The target is a (2Fe-2S) ferredoxin domain-containing protein from Bacillota.

Target sequence: MKVVVCIGSSCHIKGSRFVVEKLQELISKNNLEDRVELSGTFCIGRCQDGVCVTVDDKFFSVTPETTEDFFQKEVLARL

Starting antibody Fv, numbered sequentially along each chain: VH: QVQLVQSGAEVKKPGASVKVSCKAFGYIFTFSDIHWVRQAPGQGLEWVGWIMVDVGLTNYAQKFQGRVTMTRDTSISTAYMELSRLRSDDTAVYYCARELYTEDYLDIWGQGTMVTVSS VL: DIQMTQSPSSVSASVGDRVTIACRASESILDELNWYQQRPGKAPQLLIYAASSLQSGVPSRFSGSGSGTDFTLTINSLQPEDFATYYCQQMFGQYPTFGGGTKLEIK

A model of the two together, with the target as the first chain:
Amino acid sequence: MKVVVCIGSSCHIKGSRFVVEKLQELISKNNLEDRVELSGTFCIGRCQDGVCVTVDDKFFSVTPETTEDFFQKEVLARL
Amino acid sequence: QVQLVQSGAEVKKPGASVKVSCKAFGYIFTFSDIHWVRQAPGQGLEWVGWIMVDVGLTNYAQKFQGRVTMTRDTSISTAYMELSRLRSDDTAVYYCARELYTEDYLDIWGQGTMVTVSS
Amino acid sequence: DIQMTQSPSSVSASVGDRVTIACRASESILDELNWYQQRPGKAPQLLIYAASSLQSGVPSRFSGSGSGTDFTLTINSLQPEDFATYYCQQMFGQYPTFGGGTKLEIK
């Protein structure tokens, strides 16, 4: 499973570094380092309501506050 | 005053590994990302990958996946690039370059490190 | 990957000339396009970011324009120190890429 977080300037303002840090913590806590590949991308101009995140090319808008719910529903539940 | 200083030139044999260092001066290292860019003799610039200094997340160009590792040591403001299973077409100058905290450009470059791979 | 095509690959010009260098992306990169100058034996230096924004300390004879897929770097009134190689770079999506370079030589 590939999870890609936008870290460009627009997504930085919306908290992309906090989203990355929280996802790293959740992946480690669930022992998913071998099953979930976390990486970054530069801004693609779609960061209107949150941080752009893709899971196996499916697009999501994620905030620091919604990251754990996103992880449960779209990462952990889909493994 | 703001500068990136790289380790010295290296001569390696095919199949070996090389680790290049990039030390940051004059700014808060964790407020940047470090990119690595190489240039073969007489050729253009090629992006190798980057590291987010604060969280340690990396992204590598597809051709280097599995052969490159980028790390940092925030206690000494230093980034590293290690390239393994070297071959002759890895002969290049390797640059580190700063992207200051989400600015989407490379404003400060290291002096470059020549890596020569020959039998 | 987004391919960046520069043209021309080289140009000969005289001091005082106006030179335009083109850069084309294989898909839209909005305005996420940077220009770098590389003098022989030296590291690249940033000239232009976000397609048209001049980096601090860069002479005003340099300018950039374009958006989407088509971008240009213009140098007005060439100076001796401007004879170098110029690279465009996209910073869009997951894998930044450089153009092939344009070598500017003295005529």

Every structure and every effect on binding described here is a computed prediction, not a measurement.

The first variant carries light-chain F92H, replacing a CDR-L3 phenylalanine that rests against target Cys43 and Ile44. In short, predicted binding is far worse than for the starting design, which remains the current lead. The variant cannot be placed reliably on the target, so its contacts are unknown. A polar imidazole is probably a poor match for these two nonpolar side chains.

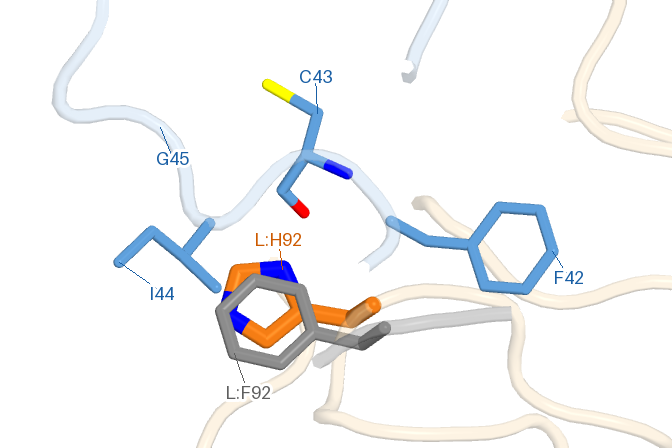
Light-chain F92H laid onto the earlier design's pose, with the old side chain gray, the new one orange, and target Phe42, Cys43, Ile44 and Gly45 blue. Each close-up shows one of several predicted models, with close polar atoms joined by dashes; some don't hold up in repeat predictions, and the text doesn't count them.

Light-chain F92W puts a larger ring in place of the same contact with target Cys43 and Ile44. Against the target, this variant is predicted to perform far worse than the current lead. Again no dependable pose emerges. The indole may be too bulky, and aromatic character alone appears insufficient here.

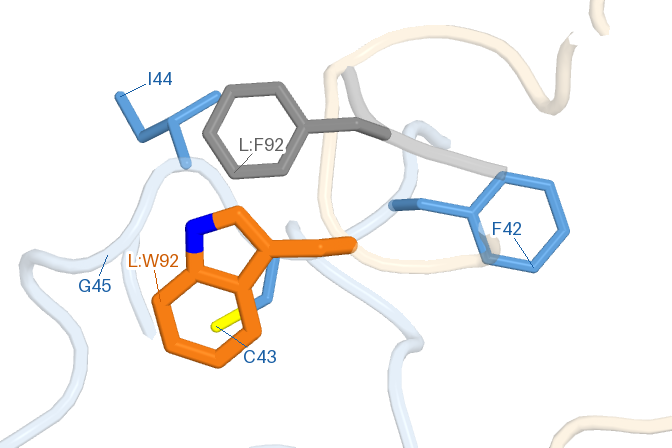
Light-chain F92W beside target Phe42, Cys43, Ile44 and Gly45.

Heavy-chain E99N changes a CDR-H3 glutamate that only grazes target Phe42. The modelled interaction benefits, and the variant becomes the current lead. Asn99 is just as marginal a contact. Elsewhere, heavy-chain Asp104 settles against target Ser9, while heavy-chain Leu57 and Thr102 lose contact with target Val20 and His12, respectively. These shifts do not clearly explain the gain, but a neutral amide may be less costly than a charge to shield from water near a phenyl ring.

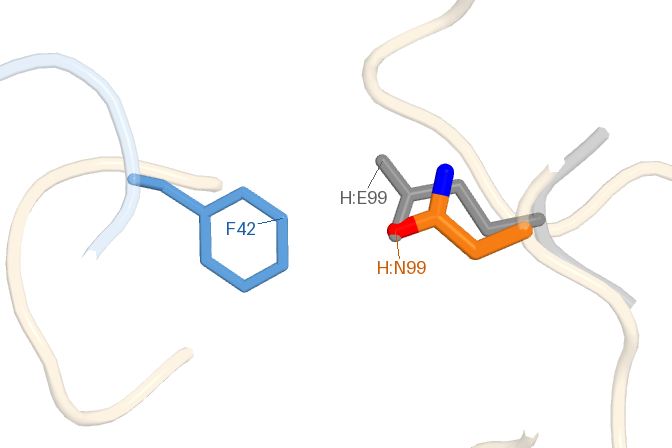
Heavy-chain E99N near target Phe42.

Light-chain G93I adds a branched side chain to a CDR-L3 glycine whose backbone hydrogen-bonds to target Thr41 and to the main chain of Phe42 and Cys43. Once it is introduced, the antibody is predicted to be a much weaker binder. Ile93 only brushes target Phe42 and Cys43, and the backbone bond to Phe42 passes to light-chain Gln94. Light-chain Phe92 loses its packing on target Cys43 and Ile44, as does heavy-chain Asp104 on target Ser9. Glycine probably permits a close approach or backbone shape that isoleucine cannot.

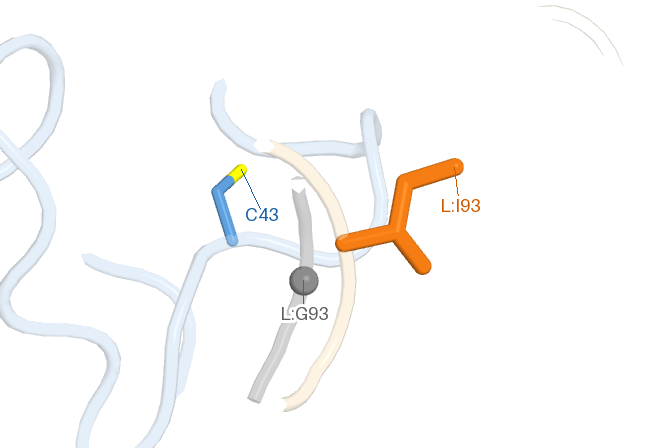
Light-chain G93I near target Cys43, with the old binder laid onto the new pose.

Heavy-chain N59L is paired with light-chain Q94Y. In CDR-H2, Asn59 lightly touches target Ser39 and Gly40; in CDR-L3, Gln94 lies against target Val4 and Thr41 and bonds to the latter through its backbone. The predicted result, put briefly, is far worse. With no reliable pose and two simultaneous mutations, the loss cannot be assigned to either amide's replacement.

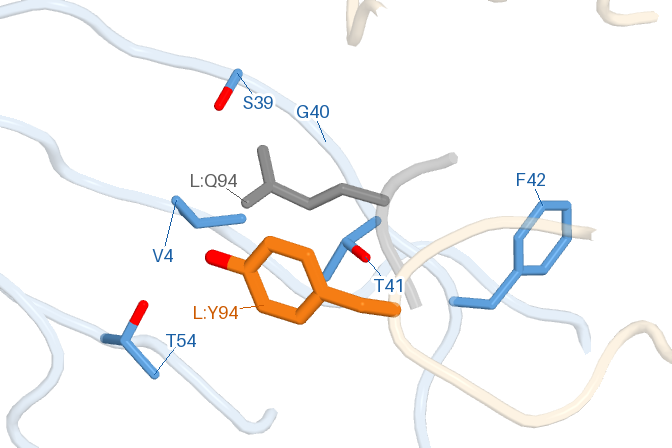
Light-chain Q94Y with target Val4, Ser39, Thr41 and nearby residues.

Heavy-chain F31D is combined with light-chain Q94E. Phe31, in CDR-H1, has no persistent target contact, whereas Gln94 contacts target Val4 and Thr41. This variant is predicted to outperform the current lead, and both mutations are carried forward. Glu94 keeps the glutamine's contacts and adds a salt bridge to target Lys2. Asp31 remains unengaged, and heavy-chain Leu57 regains target Val20. The new charge pair is a plausible cause, although neither mutation is tested alone.

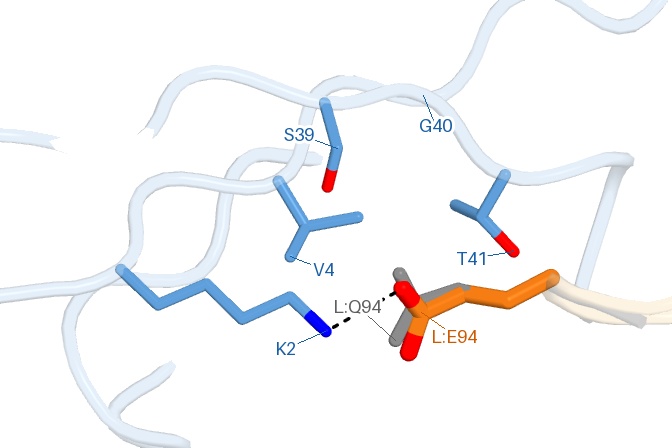
Light-chain Q94E with target Lys2, Val4, Ser39, Gly40 and Thr41.

Light-chain G93Y places an aromatic ring on the glycine whose backbone bonds to target Thr41 and Phe42. The computed interaction suffers badly. Tyr93 reaches target Ile44 but gives up those bonds, and light-chain Phe92 loses target Cys43 and Ile44. Light-chain Glu94 takes over the backbone bond to target Phe42 and loses its salt bridge. The loop seems to shift to accommodate the side chain, at a cost that one new packing contact cannot repay.

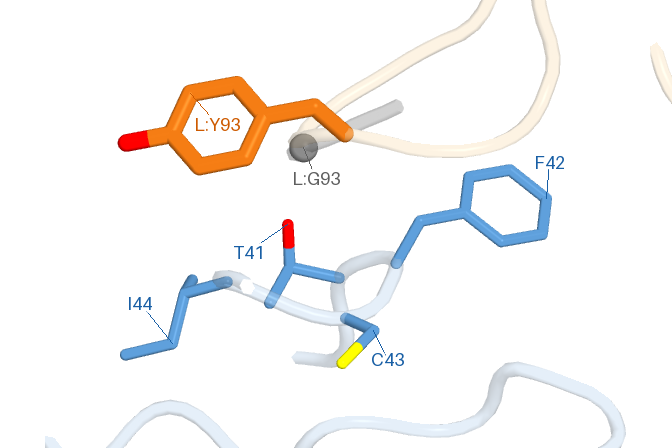
Light-chain G93Y beside target Thr41, Phe42, Cys43 and Ile44.

Light-chain F92L and G93W together alter the residue covering target Cys43 and Ile44 and the one bonded to target Thr41 and Phe42. With both in place, the antibody is expected to bind far more weakly. Leu92 forms a main-chain bond to target Cys43, and Trp93 lies on target Ile44 and Gly45. Light-chain Glu94 again bonds to the backbone of target Phe42, leaving Lys2 and Val4. The resemblance to the other Gly93 variants points to loss of the glycine, though Leu92 may contribute.

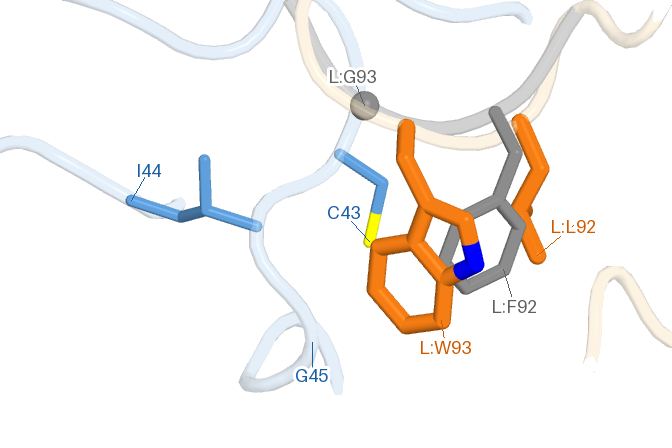
Light-chain F92L and G93W near target Cys43, Ile44 and Gly45, with the old binder laid onto the new pose.

Light-chain M91S and E94W replace a methionine packed against target Phe42 and the glutamate that engages target Lys2, Val4 and Thr41. Summed up, the prediction is much worse. No trustworthy pose is obtained. Serine offers less nonpolar surface and tryptophan cannot form the salt bridge, so either or both could be responsible.

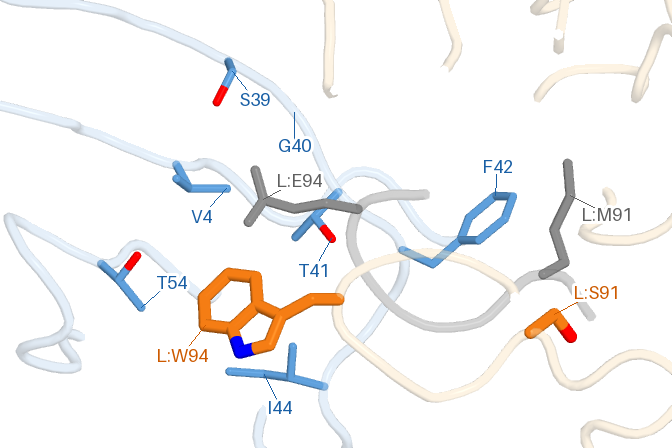
Light-chain M91S and E94W with target Val4, Thr41, Phe42 and nearby residues.

Heavy-chain D33I changes a CDR-H1 aspartate that pairs with target Arg17 in the starting design but merely skims target Ile7 in the current lead. Against the target, the variant is predicted to perform far better, and it becomes the current lead. Ile33 packs against target Ile7 and Phe42, and the backbone of heavy-chain Thr30 gains a hydrogen bond to target Arg17. The likely reason is that a hydrocarbon side chain now fills a hydrophobic site where the carboxylate had been left without a partner.

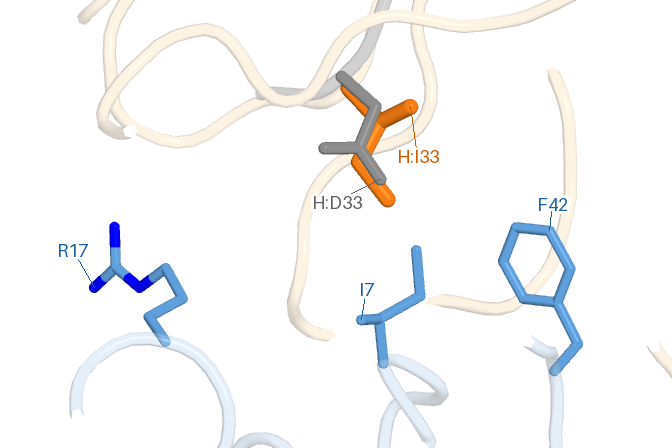
Heavy-chain D33I among target Ile7, Arg17 and Phe42.

Heavy-chain E103A truncates a CDR-H3 glutamate at the fringe of target Ser9. The predicted interaction is essentially unaffected, and the current lead stands. Ala103 is equally peripheral, suggesting that the acidic side chain contributes little.

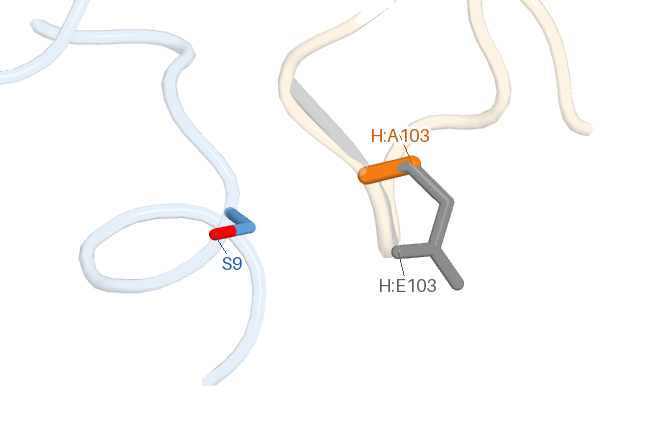
Heavy-chain E103A near target Ser9.

Heavy-chain Y101L replaces a CDR-H3 tyrosine lying against target His12 and Arg17. Once it is introduced, modelled binding is neither tighter nor weaker, and the mutation is not kept. Leu101 retains only the His12 contact, so the ring's contact with Arg17 appears dispensable.

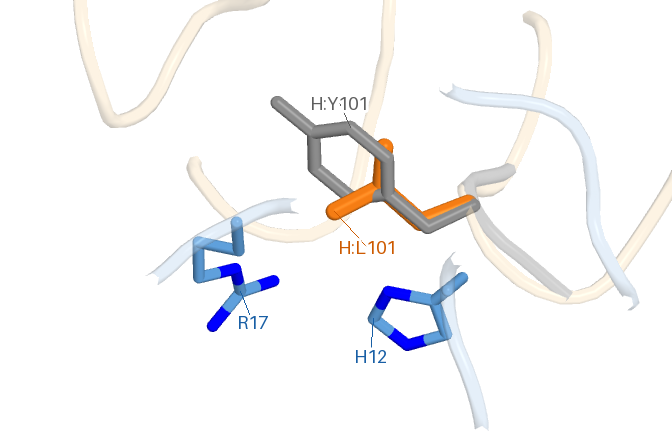
Heavy-chain Y101L with target His12 and Arg17.

Light-chain F92I substitutes an aliphatic side chain for the ring on target Cys43 and Ile44. In a word, the predicted effect is neutral, and Phe92 stays. Ile92 makes only glancing contact with target Phe42 and Cys43, so packing does not explain the tolerance. Taken with histidine and tryptophan, both tested on an earlier lead, this suggests that moderate size and nonpolar character matter more than the exact contacts.

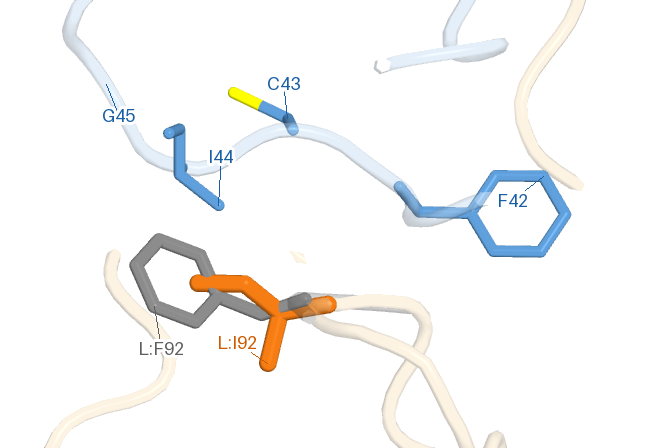
Light-chain F92I beside target Phe42, Cys43, Ile44 and Gly45.

Heavy-chain V55T introduces a hydroxyl at a CDR-H2 valine that sits against target Val20 and Glu21 and bonds through its backbone to target Gln24. The variant is predicted to perform on par with the current lead and is not adopted. Thr55 preserves all these contacts with the target helix, probably because it has nearly the shape of valine.

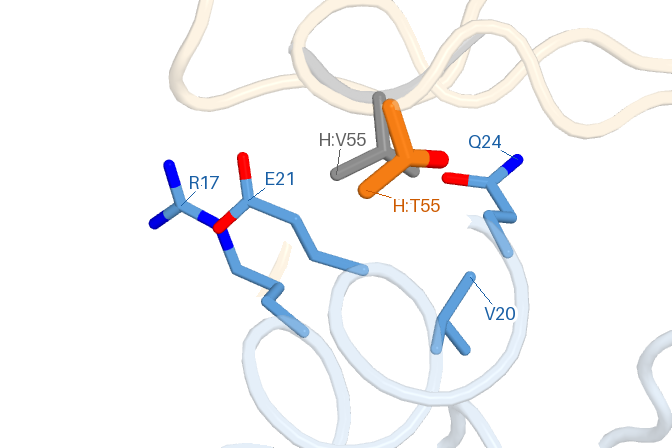
Heavy-chain V55T with target Arg17, Val20, Glu21 and Gln24.

Heavy-chain W50P is combined with light-chain F92I. Trp50, in CDR-H2, covers target Ile7, Gly40 and Phe42, while Phe92 meets target Cys43 and Ile44. The modelled interaction suffers severely. Pro50 scarcely reaches target Phe42, although Ile92 both packs against target Ile44 and bonds to its backbone. Because F92I alone is neutral, W50P is the probable cause: it removes a broad nonpolar surface, and proline may also distort the backbone.

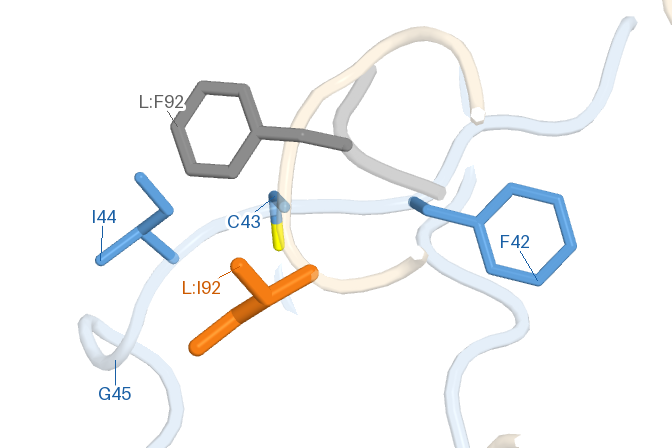
Light-chain F92I in the paired variant, with target Phe42, Cys43, Ile44 and Gly45.

Heavy-chain E103L puts a hydrophobic residue in place of the glutamate bordering target Ser9. With this mutation, the antibody is expected to bind about as tightly as before, and the current lead is retained. Leu103 hardly engages that serine either, consistent with a position outside the core of the interface.

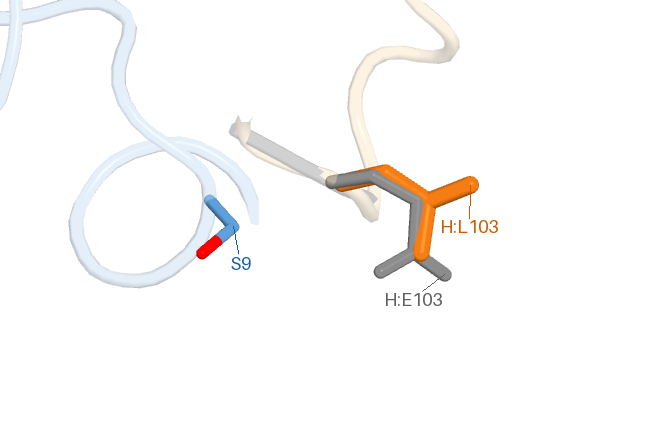
Heavy-chain E103L near target Ser9.

Light-chain M91F exchanges the methionine on target Phe42 for an aromatic residue. The one-word verdict on predicted binding is neutral, so Met91 stays. Phe91 contacts the same target ring, suggesting that either sizeable nonpolar side chain can cover it.

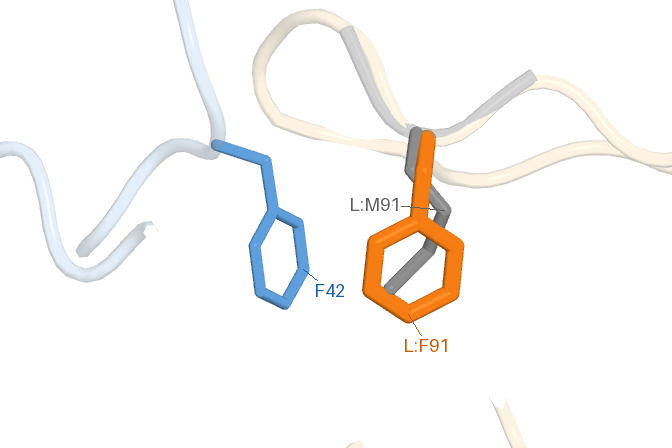
Light-chain M91F beside target Phe42.

Light-chain Y95S shortens a CDR-L3 tyrosine that just reaches target Lys2. Against the target, the variant is computed to perform about as well as the current lead, which is kept. Ser95 has no lasting target contact, implying that the tyrosine adds little to the interface.

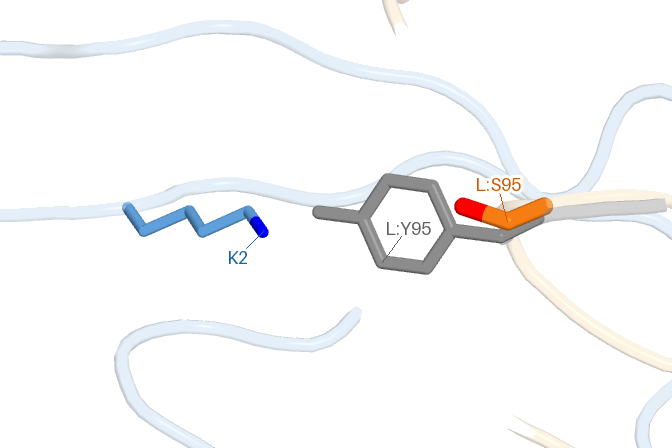
Light-chain Y95S near target Lys2.

The best design overall carries heavy-chain F31D, D33I and E99N with light-chain Q94E. It is predicted to bind far better than the starting design, with a well-defined modelled interface.

Final sequence: VH: QVQLVQSGAEVKKPGASVKVSCKAFGYIFTDSIIHWVRQAPGQGLEWVGWIMVDVGLTNYAQKFQGRVTMTRDTSISTAYMELSRLRSDDTAVYYCARNLYTEDYLDIWGQGTMVTVSS VL: DIQMTQSPSSVSASVGDRVTIACRASESILDELNWYQQRPGKAPQLLIYAASSLQSGVPSRFSGSGSGTDFTLTINSLQPEDFATYYCQQMFGEYPTFGGGTKLEIK

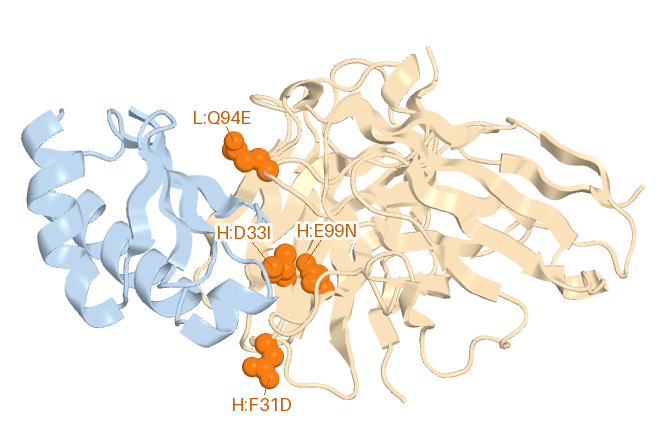
The final complex, with the target pale blue, the binder pale orange, and side chains that differ from the start as orange spheres.

The predictions favor a binder that surrounds target Phe42 and Ile7 with largely nonpolar surface. Heavy-chain Ile33 and Trp50 touch both, heavy-chain Met52 adds to the cover of Ile7, and heavy-chain His35 with light-chain Met91 and Pro96 line Phe42. Isoleucine is strongly preferred to aspartate at heavy-chain position 33, and asparagine is preferred to glutamate at heavy-chain position 99. Light-chain position 91 accepts methionine or phenylalanine.

Along target Thr41 to Ile44, the predictions favor glycine at light-chain position 93 for backbone hydrogen bonding, next to phenylalanine or isoleucine at position 92. Acidic side chains fit where they have partners: light-chain Glu94 with target Lys2, heavy-chain Asp54 with target Arg17, and heavy-chain Asp104 with target Ser9, although none is tested in isolation. Heavy-chain positions 55, 101 and 103 and light-chain position 95 tolerate the substitutions tried without predicted gain.

The changes to avoid are bulky residues at light-chain position 93, histidine or tryptophan at light-chain position 92, unpaired acids beside the hydrophobic patch and, probably, proline in place of heavy-chain Trp50. Large aromatics at light-chain position 94 are also suspect, though they appear only alongside other mutations.